# Side chains at the interface of a minibinder and a DUF1456 protein

The target is a DUF1456 family protein from Gammaproteobacteria: MINNDILRRLCKIFDFNDEKIQAIFALNQCDITTEQLECIFKEHDDSAYQELSDVQLASFLNGLIVEKRGKKDGSDRPAELELSNNIIFNKIKIALALKADEVIAVLELAGLSLGKYELSAYFRNVNNKHFKTCSDDVLSTFLTGLKLKFNS

The starting design is a minibinder of 63 residues: GPLEAELARLEAQDDVLSRQFDAVMGDSKADDDEHLRRLAEINKKSRVVAAKIEAVRRAIAAQ

Modelled complex:
Amino acid sequence: MINNDILRRLCKIFDFNDEKIQAIFALNQCDITTEQLECIFKEHDDSAYQELSDVQLASFLNGLIVEKRGKKDGSDRPAELELSNNIIFNKIKIALALKADEVIAVLELAGLSLGKYELSAYFRNVNNKHFKTCSDDVLSTFLTGLKLKFNS
Amino acid sequence: GPLEAELARLEAQDDVLSRQFDAVMGDSKADDDEHLRRLAEINKKSRVVAAKIEAVRRAIAAQ
């Protein structure tokens, strides 16, 4: 999945307007102009299309955590220079304060059944022998389930 | 040898951390902030153990 699609889907799940999206980016010291945001939301084949970088998407997700949960201990989370689907999935889980049974229920809304051990594998340290790479299908299913949960 | 014994000890420690992670992940009754704090703490310990495992594996490969 490309970062632009992930951002677009999240903004539709929460029904964010451009001003809100920019404020969320700014919560992690990422200044996105209205013009940049319009280019980011262009179709991939549009000549004005602008790719959203990993660090920009990480900044948005860190800002979303602050927006939904507030700032803890006054510290900012550093935005990762490189993202994986696992990191993206985990940041969304943190922002929404979802526990394992709630994540499982979201995935089931979109037709994916997982056990708690299977789910845990996505969120543990990447170097743990039980770590599992989150596929595009799993992340897409989670976003679909969130859409169903929040926009029923 | 001694390196293989240390690797086995570190791998056993990693198994304990994995079980602790699963237990915290499955705890639906914990406070949200405490839940997230515990997961982060376990992952921090897991990173340290993973680095030690890698170092020992490299030492074994160099024999």

The site spans helices and loops of the target. One side includes Arg69, Lys72 and the stretch from Lys93 to Asp101. The other runs along a helix from Lys116 to Phe123 and continues into a loop from Arg124 to His130. The binder meets this surface with two helices and the loop that joins them.

All structures here are modelled, and every effect on binding is a computational judgment of the interface rather than a measurement. Each variant is made from the best design so far, the incumbent, and compared with it.

## Helix 2 and the contacts around target Phe123

The variant with H35E and S46H is a poorer predicted binder than the starting design. Both positions lie in helix 2, where His35 rests against target Lys99 and Ser46 only grazes target Asn125 and Asn128. The variant cannot be placed on the target with confidence, so its new contacts are unknown, and either replacement could be responsible.

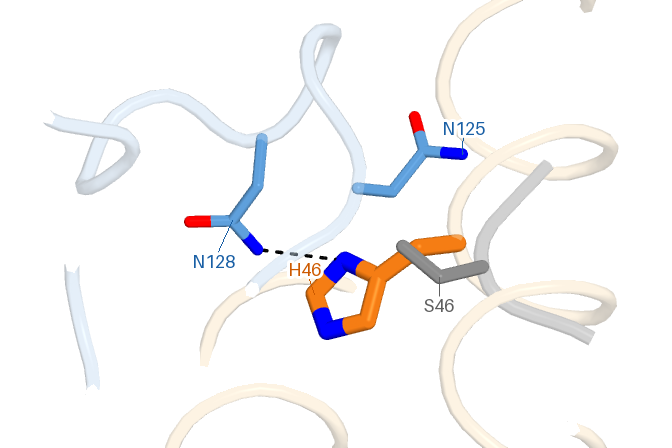
S46H beside target Asn125 and Asn128, with the old side chain in gray, the new one in orange and target residues in blue. Here and below, any dashes link polar atoms that lie close in one sampled model; the text follows the consensus of the predictions, so the two can differ.

With N43I, predicted affinity decreases sharply. Asn43, in helix 2, hydrogen bonds to the target backbone at Phe123 and Asn125 and lies against Arg124 and Asn125. The variant has no reliable pose, but the chemistry suggests a reason: isoleucine is similar in size, yet its side chain cannot form those hydrogen bonds.

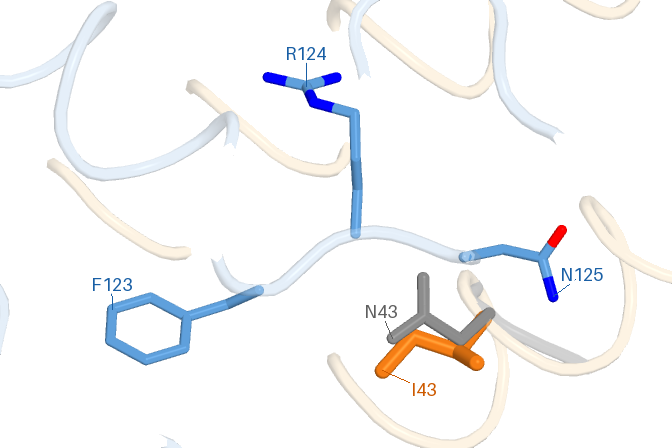
N43I, laid onto the earlier design's pose, with target Phe123, Arg124 and Asn125.

Together, F21D and L36A score far below the starting design, which remains the incumbent. Phe21 in helix 1 sets its ring against target Phe123 and Arg124, while Leu36 in helix 2 touches target Ile94. Giving up both hydrophobic side chains may be why no convincing complex emerges, though their separate costs are unknown.

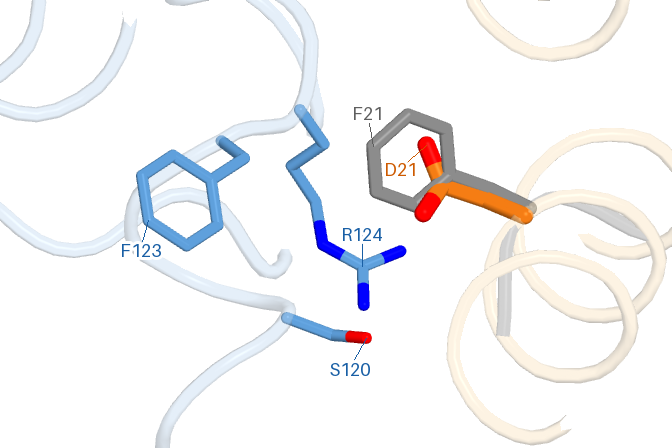
F21D, superimposed on the earlier design's pose, near target Ser120, Phe123 and Arg124.

## Around target Lys93 and Ser120

L36E gives a far better predicted binder and becomes the incumbent. Glutamate keeps the leucine's contact with target Ile94 and adds a salt bridge to Lys93, while binder Ser46 settles against target Asn125. Glutamate probably suits this spot because it serves both neighbors, offering a short hydrocarbon stem to the isoleucine and a negative tip to the lysine.

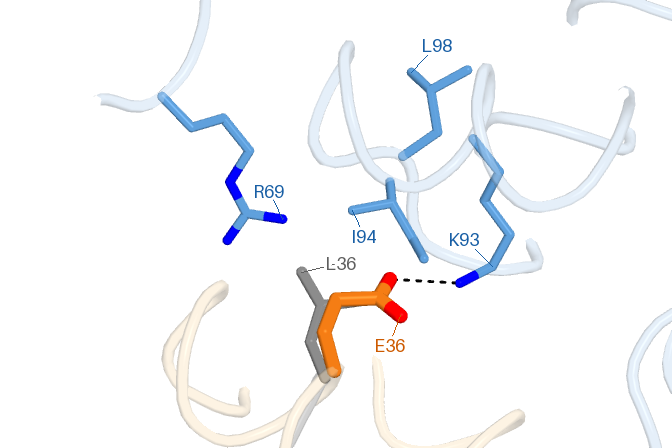
L36E among target Arg69, Lys93, Ile94 and Leu98.

Combining S28N with E36M is expected to reduce affinity greatly. Ser28, in the binder's loop, only brushes target Lys99 and Asp101, whereas Glu36 holds a salt bridge that uncharged methionine cannot make. That makes E36M the likelier cause, although the variant's placement is too uncertain to confirm it.

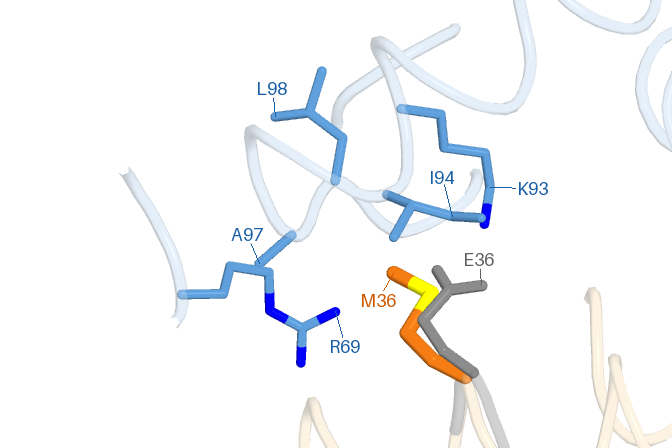
E36M with target Arg69, Lys93, Ile94, Ala97 and Leu98.

D22V and M25I, both in helix 1, score below the incumbent. Asp22 forms a salt bridge with target Arg124, hydrogen bonds to Ser120 and touches Tyr117, and valine retains only the tyrosine contact. Ile25 stays against target Ser120 and Phe123, loses the methionine's contact with Lys93 and gains a backbone-to-backbone hydrogen bond with Ala100. Binder Ser18 also switches its hydrogen bond from target Asn128 to Arg124. The new contacts apparently do not repay the losses.

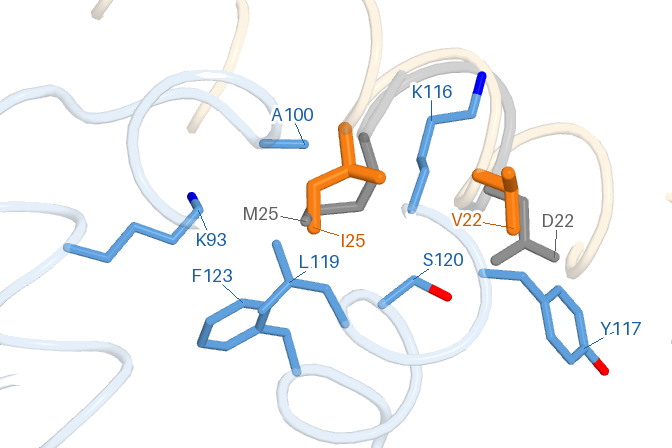
M25I and D22V with target residues including Lys93, Ala100, Tyr117, Ser120 and Phe123.

E36W produces a large decrease in predicted affinity, with no dependable binding pose. Tryptophan is bulky and cannot form the salt bridge to target Lys93. Designs with leucine, methionine or tryptophan here all fare much worse than the glutamate incumbent, suggesting that hydrophobic contact with target Ile94 is no substitute for charge.

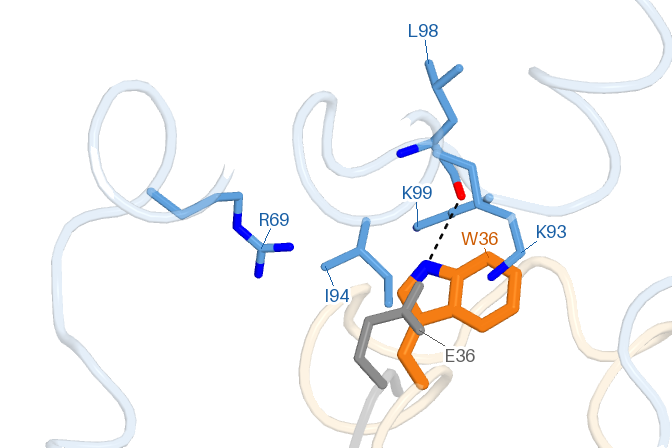
E36W beside target Arg69, Lys93, Ile94, Leu98 and Lys99.

## Target Lys99 and the loop from Arg124

The variant carrying D22A and N43L is a far poorer predicted binder. Alanine cannot reproduce Asp22's bonds to target Ser120 and Arg124, and leucine lacks the amide with which Asn43 holds the target backbone. Removing polar contacts from both helices plausibly explains why the model finds no trustworthy arrangement.

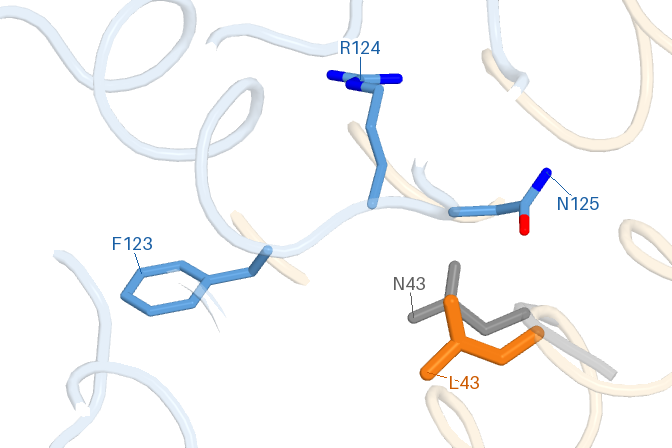
N43L, laid onto the earlier design's pose, next to target Phe123, Arg124 and Asn125.

D32W with H35E scores far below the incumbent. Near the start of helix 2, tryptophan gives up Asp32's salt bridge to target Lys99, but spreads across Arg69, Ile94, Ala97 and Lys99 and hydrogen bonds to the backbone of Ala97 and Leu98. Glu35 keeps the histidine's contact with target Lys99 and adds a salt bridge to it. These contacts do not explain the result, a reminder that a busier interface need not be a better one.

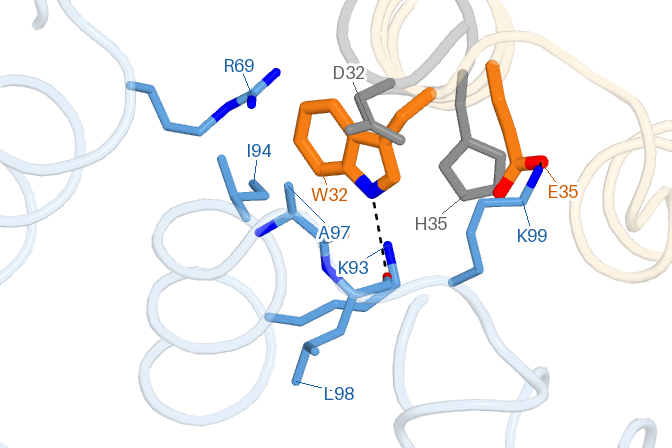
D32W and H35E with target Arg69, Lys93, Ile94, Ala97, Leu98 and Lys99.

Predicted affinity decreases steeply with F21S and N43D, and the binder's position becomes uncertain. Serine is too small and polar to replace the ring against target Phe123 and Arg124. Aspartate has nearly the shape of asparagine but no side-chain hydrogen bond donor, which the target backbone may require.

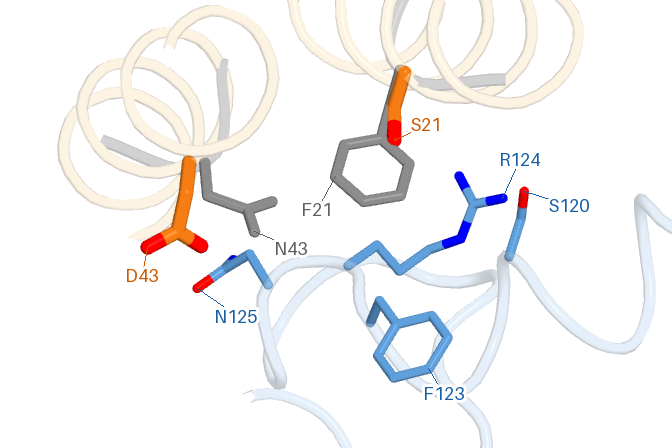
N43D and F21S, overlaid on the earlier design's pose, with target Ser120, Phe123, Arg124 and Asn125.

At the same positions, F21N and N43V make a much poorer predicted binder, again without a reliable pose. The aromatic position turns polar and the hydrogen-bonding position turns hydrophobic. The result fits a need for Asn43, but cannot show how much Phe21 matters on its own.

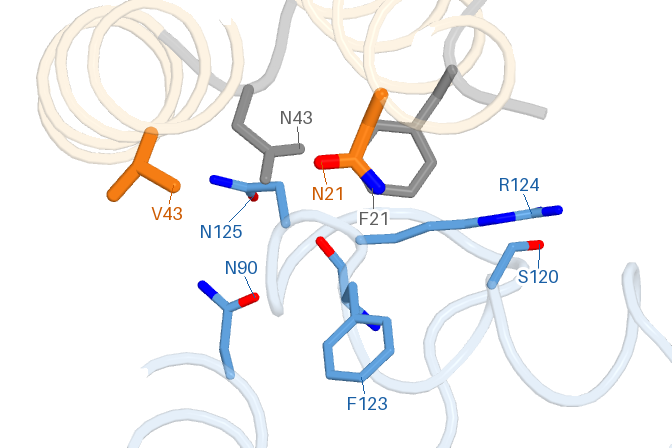
F21N and N43V near target Asn90, Ser120, Phe123, Arg124 and Asn125.

S18D paired with H35K is expected to reduce affinity by a wide margin. In helix 1, Asp18 keeps the serine's hydrogen bond to target Asn128, adding another to His130 and a salt bridge to Arg124. Lys35, however, loses the histidine's contact with target Lys99, perhaps because like charges repel. Binder Ala30 also lets go of that lysine, and Met25 leaves target Lys93 and Ser120, so losses in the middle of the site may outweigh the gains. The incumbent still carries only L36E.

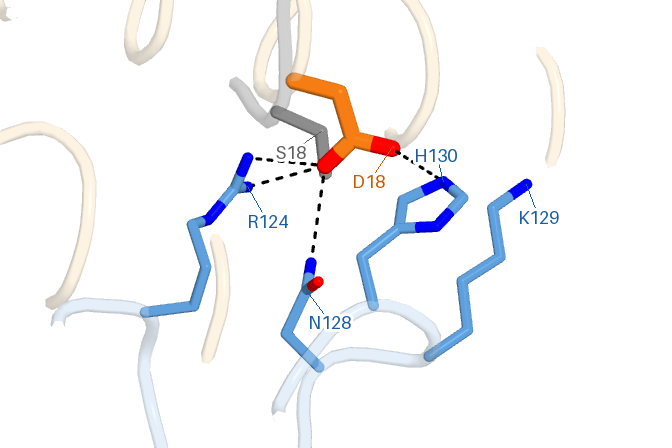
S18D with target Arg124, Asn128, Lys129 and His130.

## Target Leu119 and the asparagines of the loop

Predicted affinity increases with M25F and A50N, and both are carried forward. Phe25 gives up the methionine's contact with target Lys93, keeps Ser120 and Phe123, and reaches Ala100 and Leu119, a largely hydrophobic patch that should suit a ring. In helix 2, Ala50 hardly reaches the target, whereas Asn50 hydrogen bonds to target Asn125 and the Asn128 backbone while touching Asn127. Either replacement, or both, could supply the gain.

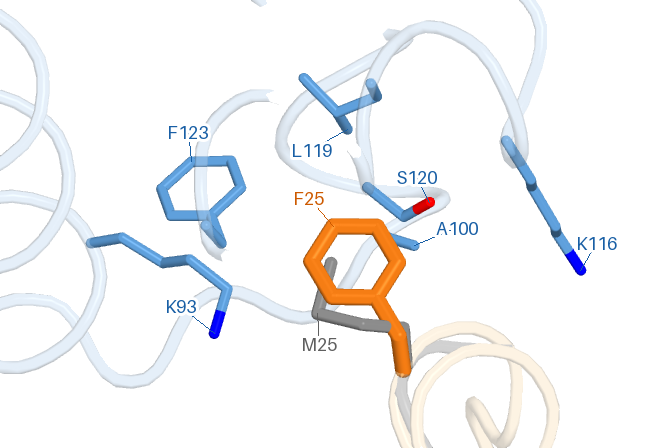
M25F among target Lys93, Ala100, Lys116, Leu119, Ser120 and Phe123.

The variant adding S18N and A51L scores above the incumbent and takes its place. Asn18 preserves the hydrogen bond to target Asn128 and extends to His130. Leu51, in helix 2, meets target Asn127, where alanine had no lasting contact. Binder Ser46 gains hydrogen bonds to target Asn125 and Asn128, although Asn50 loses its bond to the Asn128 backbone. Together, the longer side chains seem to enclose the target loop more fully.

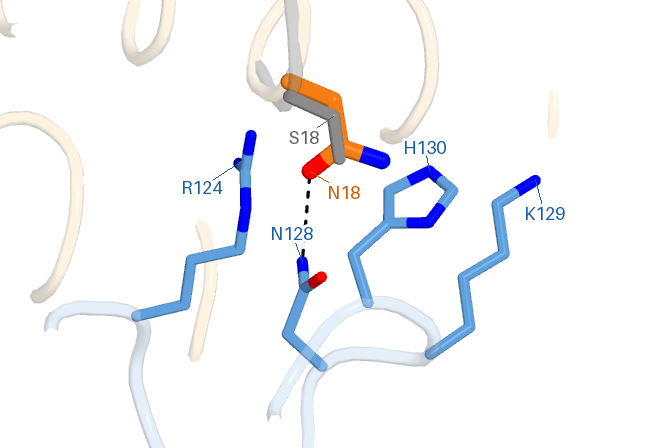
S18N beside target Arg124, Asn128, Lys129 and His130.

## The binder's loop and the ends of the interface

A30M leaves predicted affinity about the same, so the incumbent stays. This loop residue hydrogen bonds to target Lys99 through its backbone, which methionine can do just as alanine does. Binder Glu36 gains a salt bridge to target Arg69, without evident benefit.

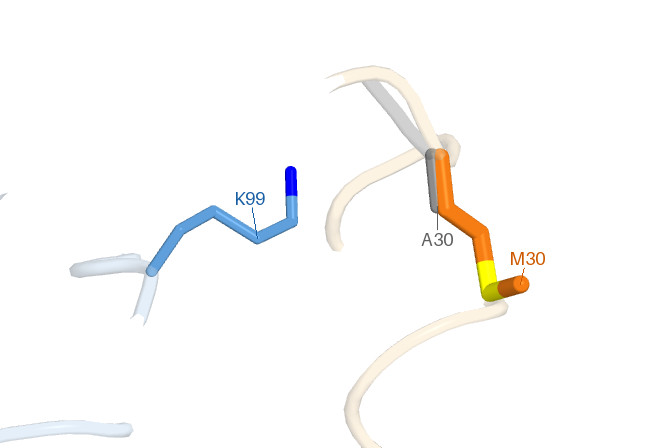
A30M next to target Lys99.

D32S and H35Q score roughly level with the incumbent and are not kept. Serine loses Asp32's salt bridge to target Lys99 and only skims Arg69 and Ala97, while Gln35 maintains the histidine's contact with Lys99. Nearby shifts may compensate: the binder's Ser28 backbone bonds to target Lys99, and Glu36 trades target Lys93 for Arg69. The Asp32 salt bridge therefore looks dispensable in this setting.

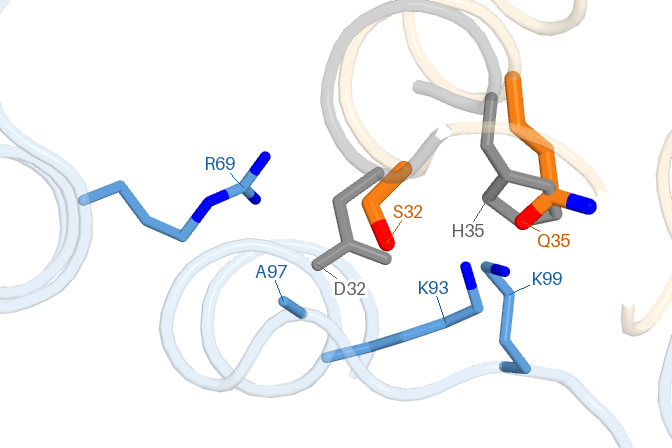
D32S and H35Q with target Arg69, Lys93, Ala97 and Lys99.

R47N, in helix 2, gives a comparable predicted binder, and the incumbent keeps its arginine. Both side chains lie against target Asn125. Asn47 adds a hydrogen bond to target Asn127 as binder Glu54 loses its own, which may amount to an even exchange.

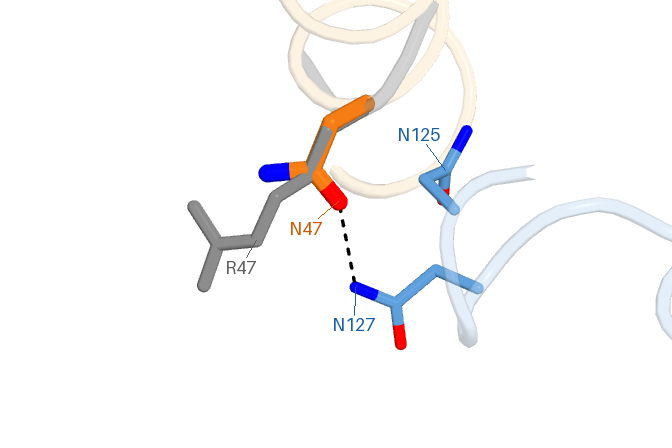
R47N beside target Asn125 and Asn127.

The pair A30S and E54D is expected to make little difference to affinity and is not adopted. Ser30 retains the backbone bond to target Lys99. The shorter Asp54 scarcely reaches target Asn127, suggesting that the glutamate's hydrogen bond there contributes little.

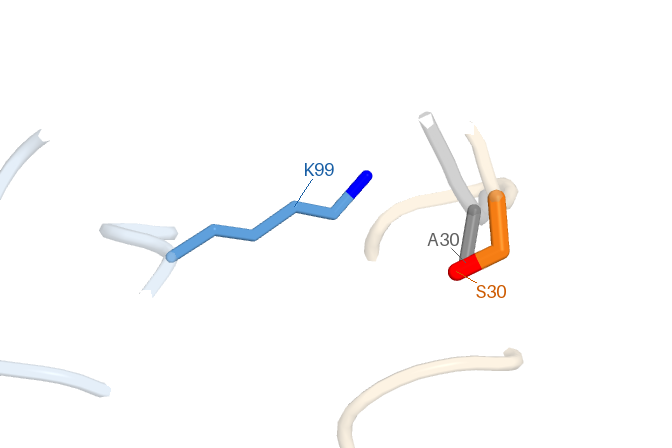
A30S with target Lys99.

With D14K, in helix 1, predicted affinity decreases greatly. Asp14 makes only glancing contact with target Asn128 and Lys129 in the incumbent, and lysine finds no stable partner. Along the same helix, Asp15 loses its salt bridge to target Lys129, Asn18 leaves target His130 and Asp22 leaves target Tyr117. A positive charge near Lys129 may push the helix away, so even a marginal position can matter.

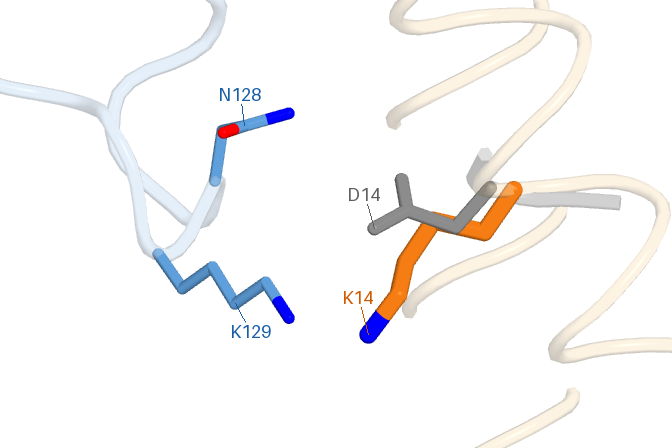
D14K near target Asn128 and Lys129.

## The interface as a whole

The best design carries S18N, M25F, L36E, A50N and A51L. It is a far better predicted binder than the start, and its interface is modelled with confidence.

Its sequence is: GPLEAELARLEAQDDVLNRQFDAVFGDSKADDDEHERRLAEINKKSRVVNLKIEAVRRAIAAQ

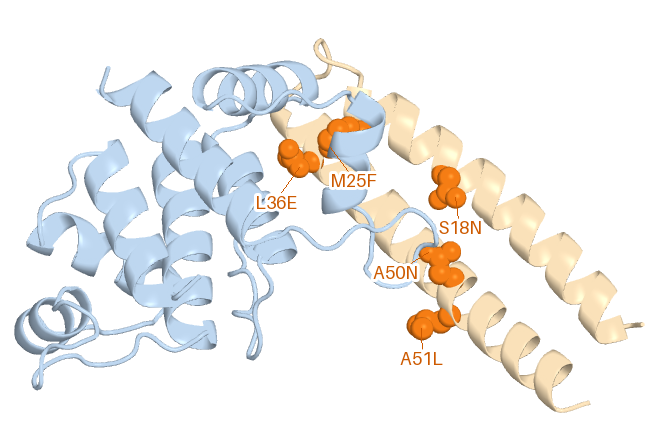
The final complex, with the target in pale blue, the binder in pale orange and side chains that differ from the start as orange spheres.

The predictions favor a binder that meets this site's positive charges with acids and its loop with hydrogen bonds. The clearest evidence, from single replacements, supports Glu36 by target Lys93 and Ile94, Asn43 against the target backbone, and aspartate over lysine at binder position 14. Paired replacements give less direct support to binder Phe21 and Phe25 around target Phe123, Asp22 at target Arg124, and binder Asn18, Asn50 and Leu51 along the target loop.

Binder positions 30, 47 and 54 tolerate the alternatives tried, and positions 32 and 35 accept serine with glutamine. The predictions argue against hydrophobic residues at 36, losing the amide at 43 and a positive charge at 14. They also disfavor the pairs D32W with H35E and S18D with H35K, however attractive their new contacts look.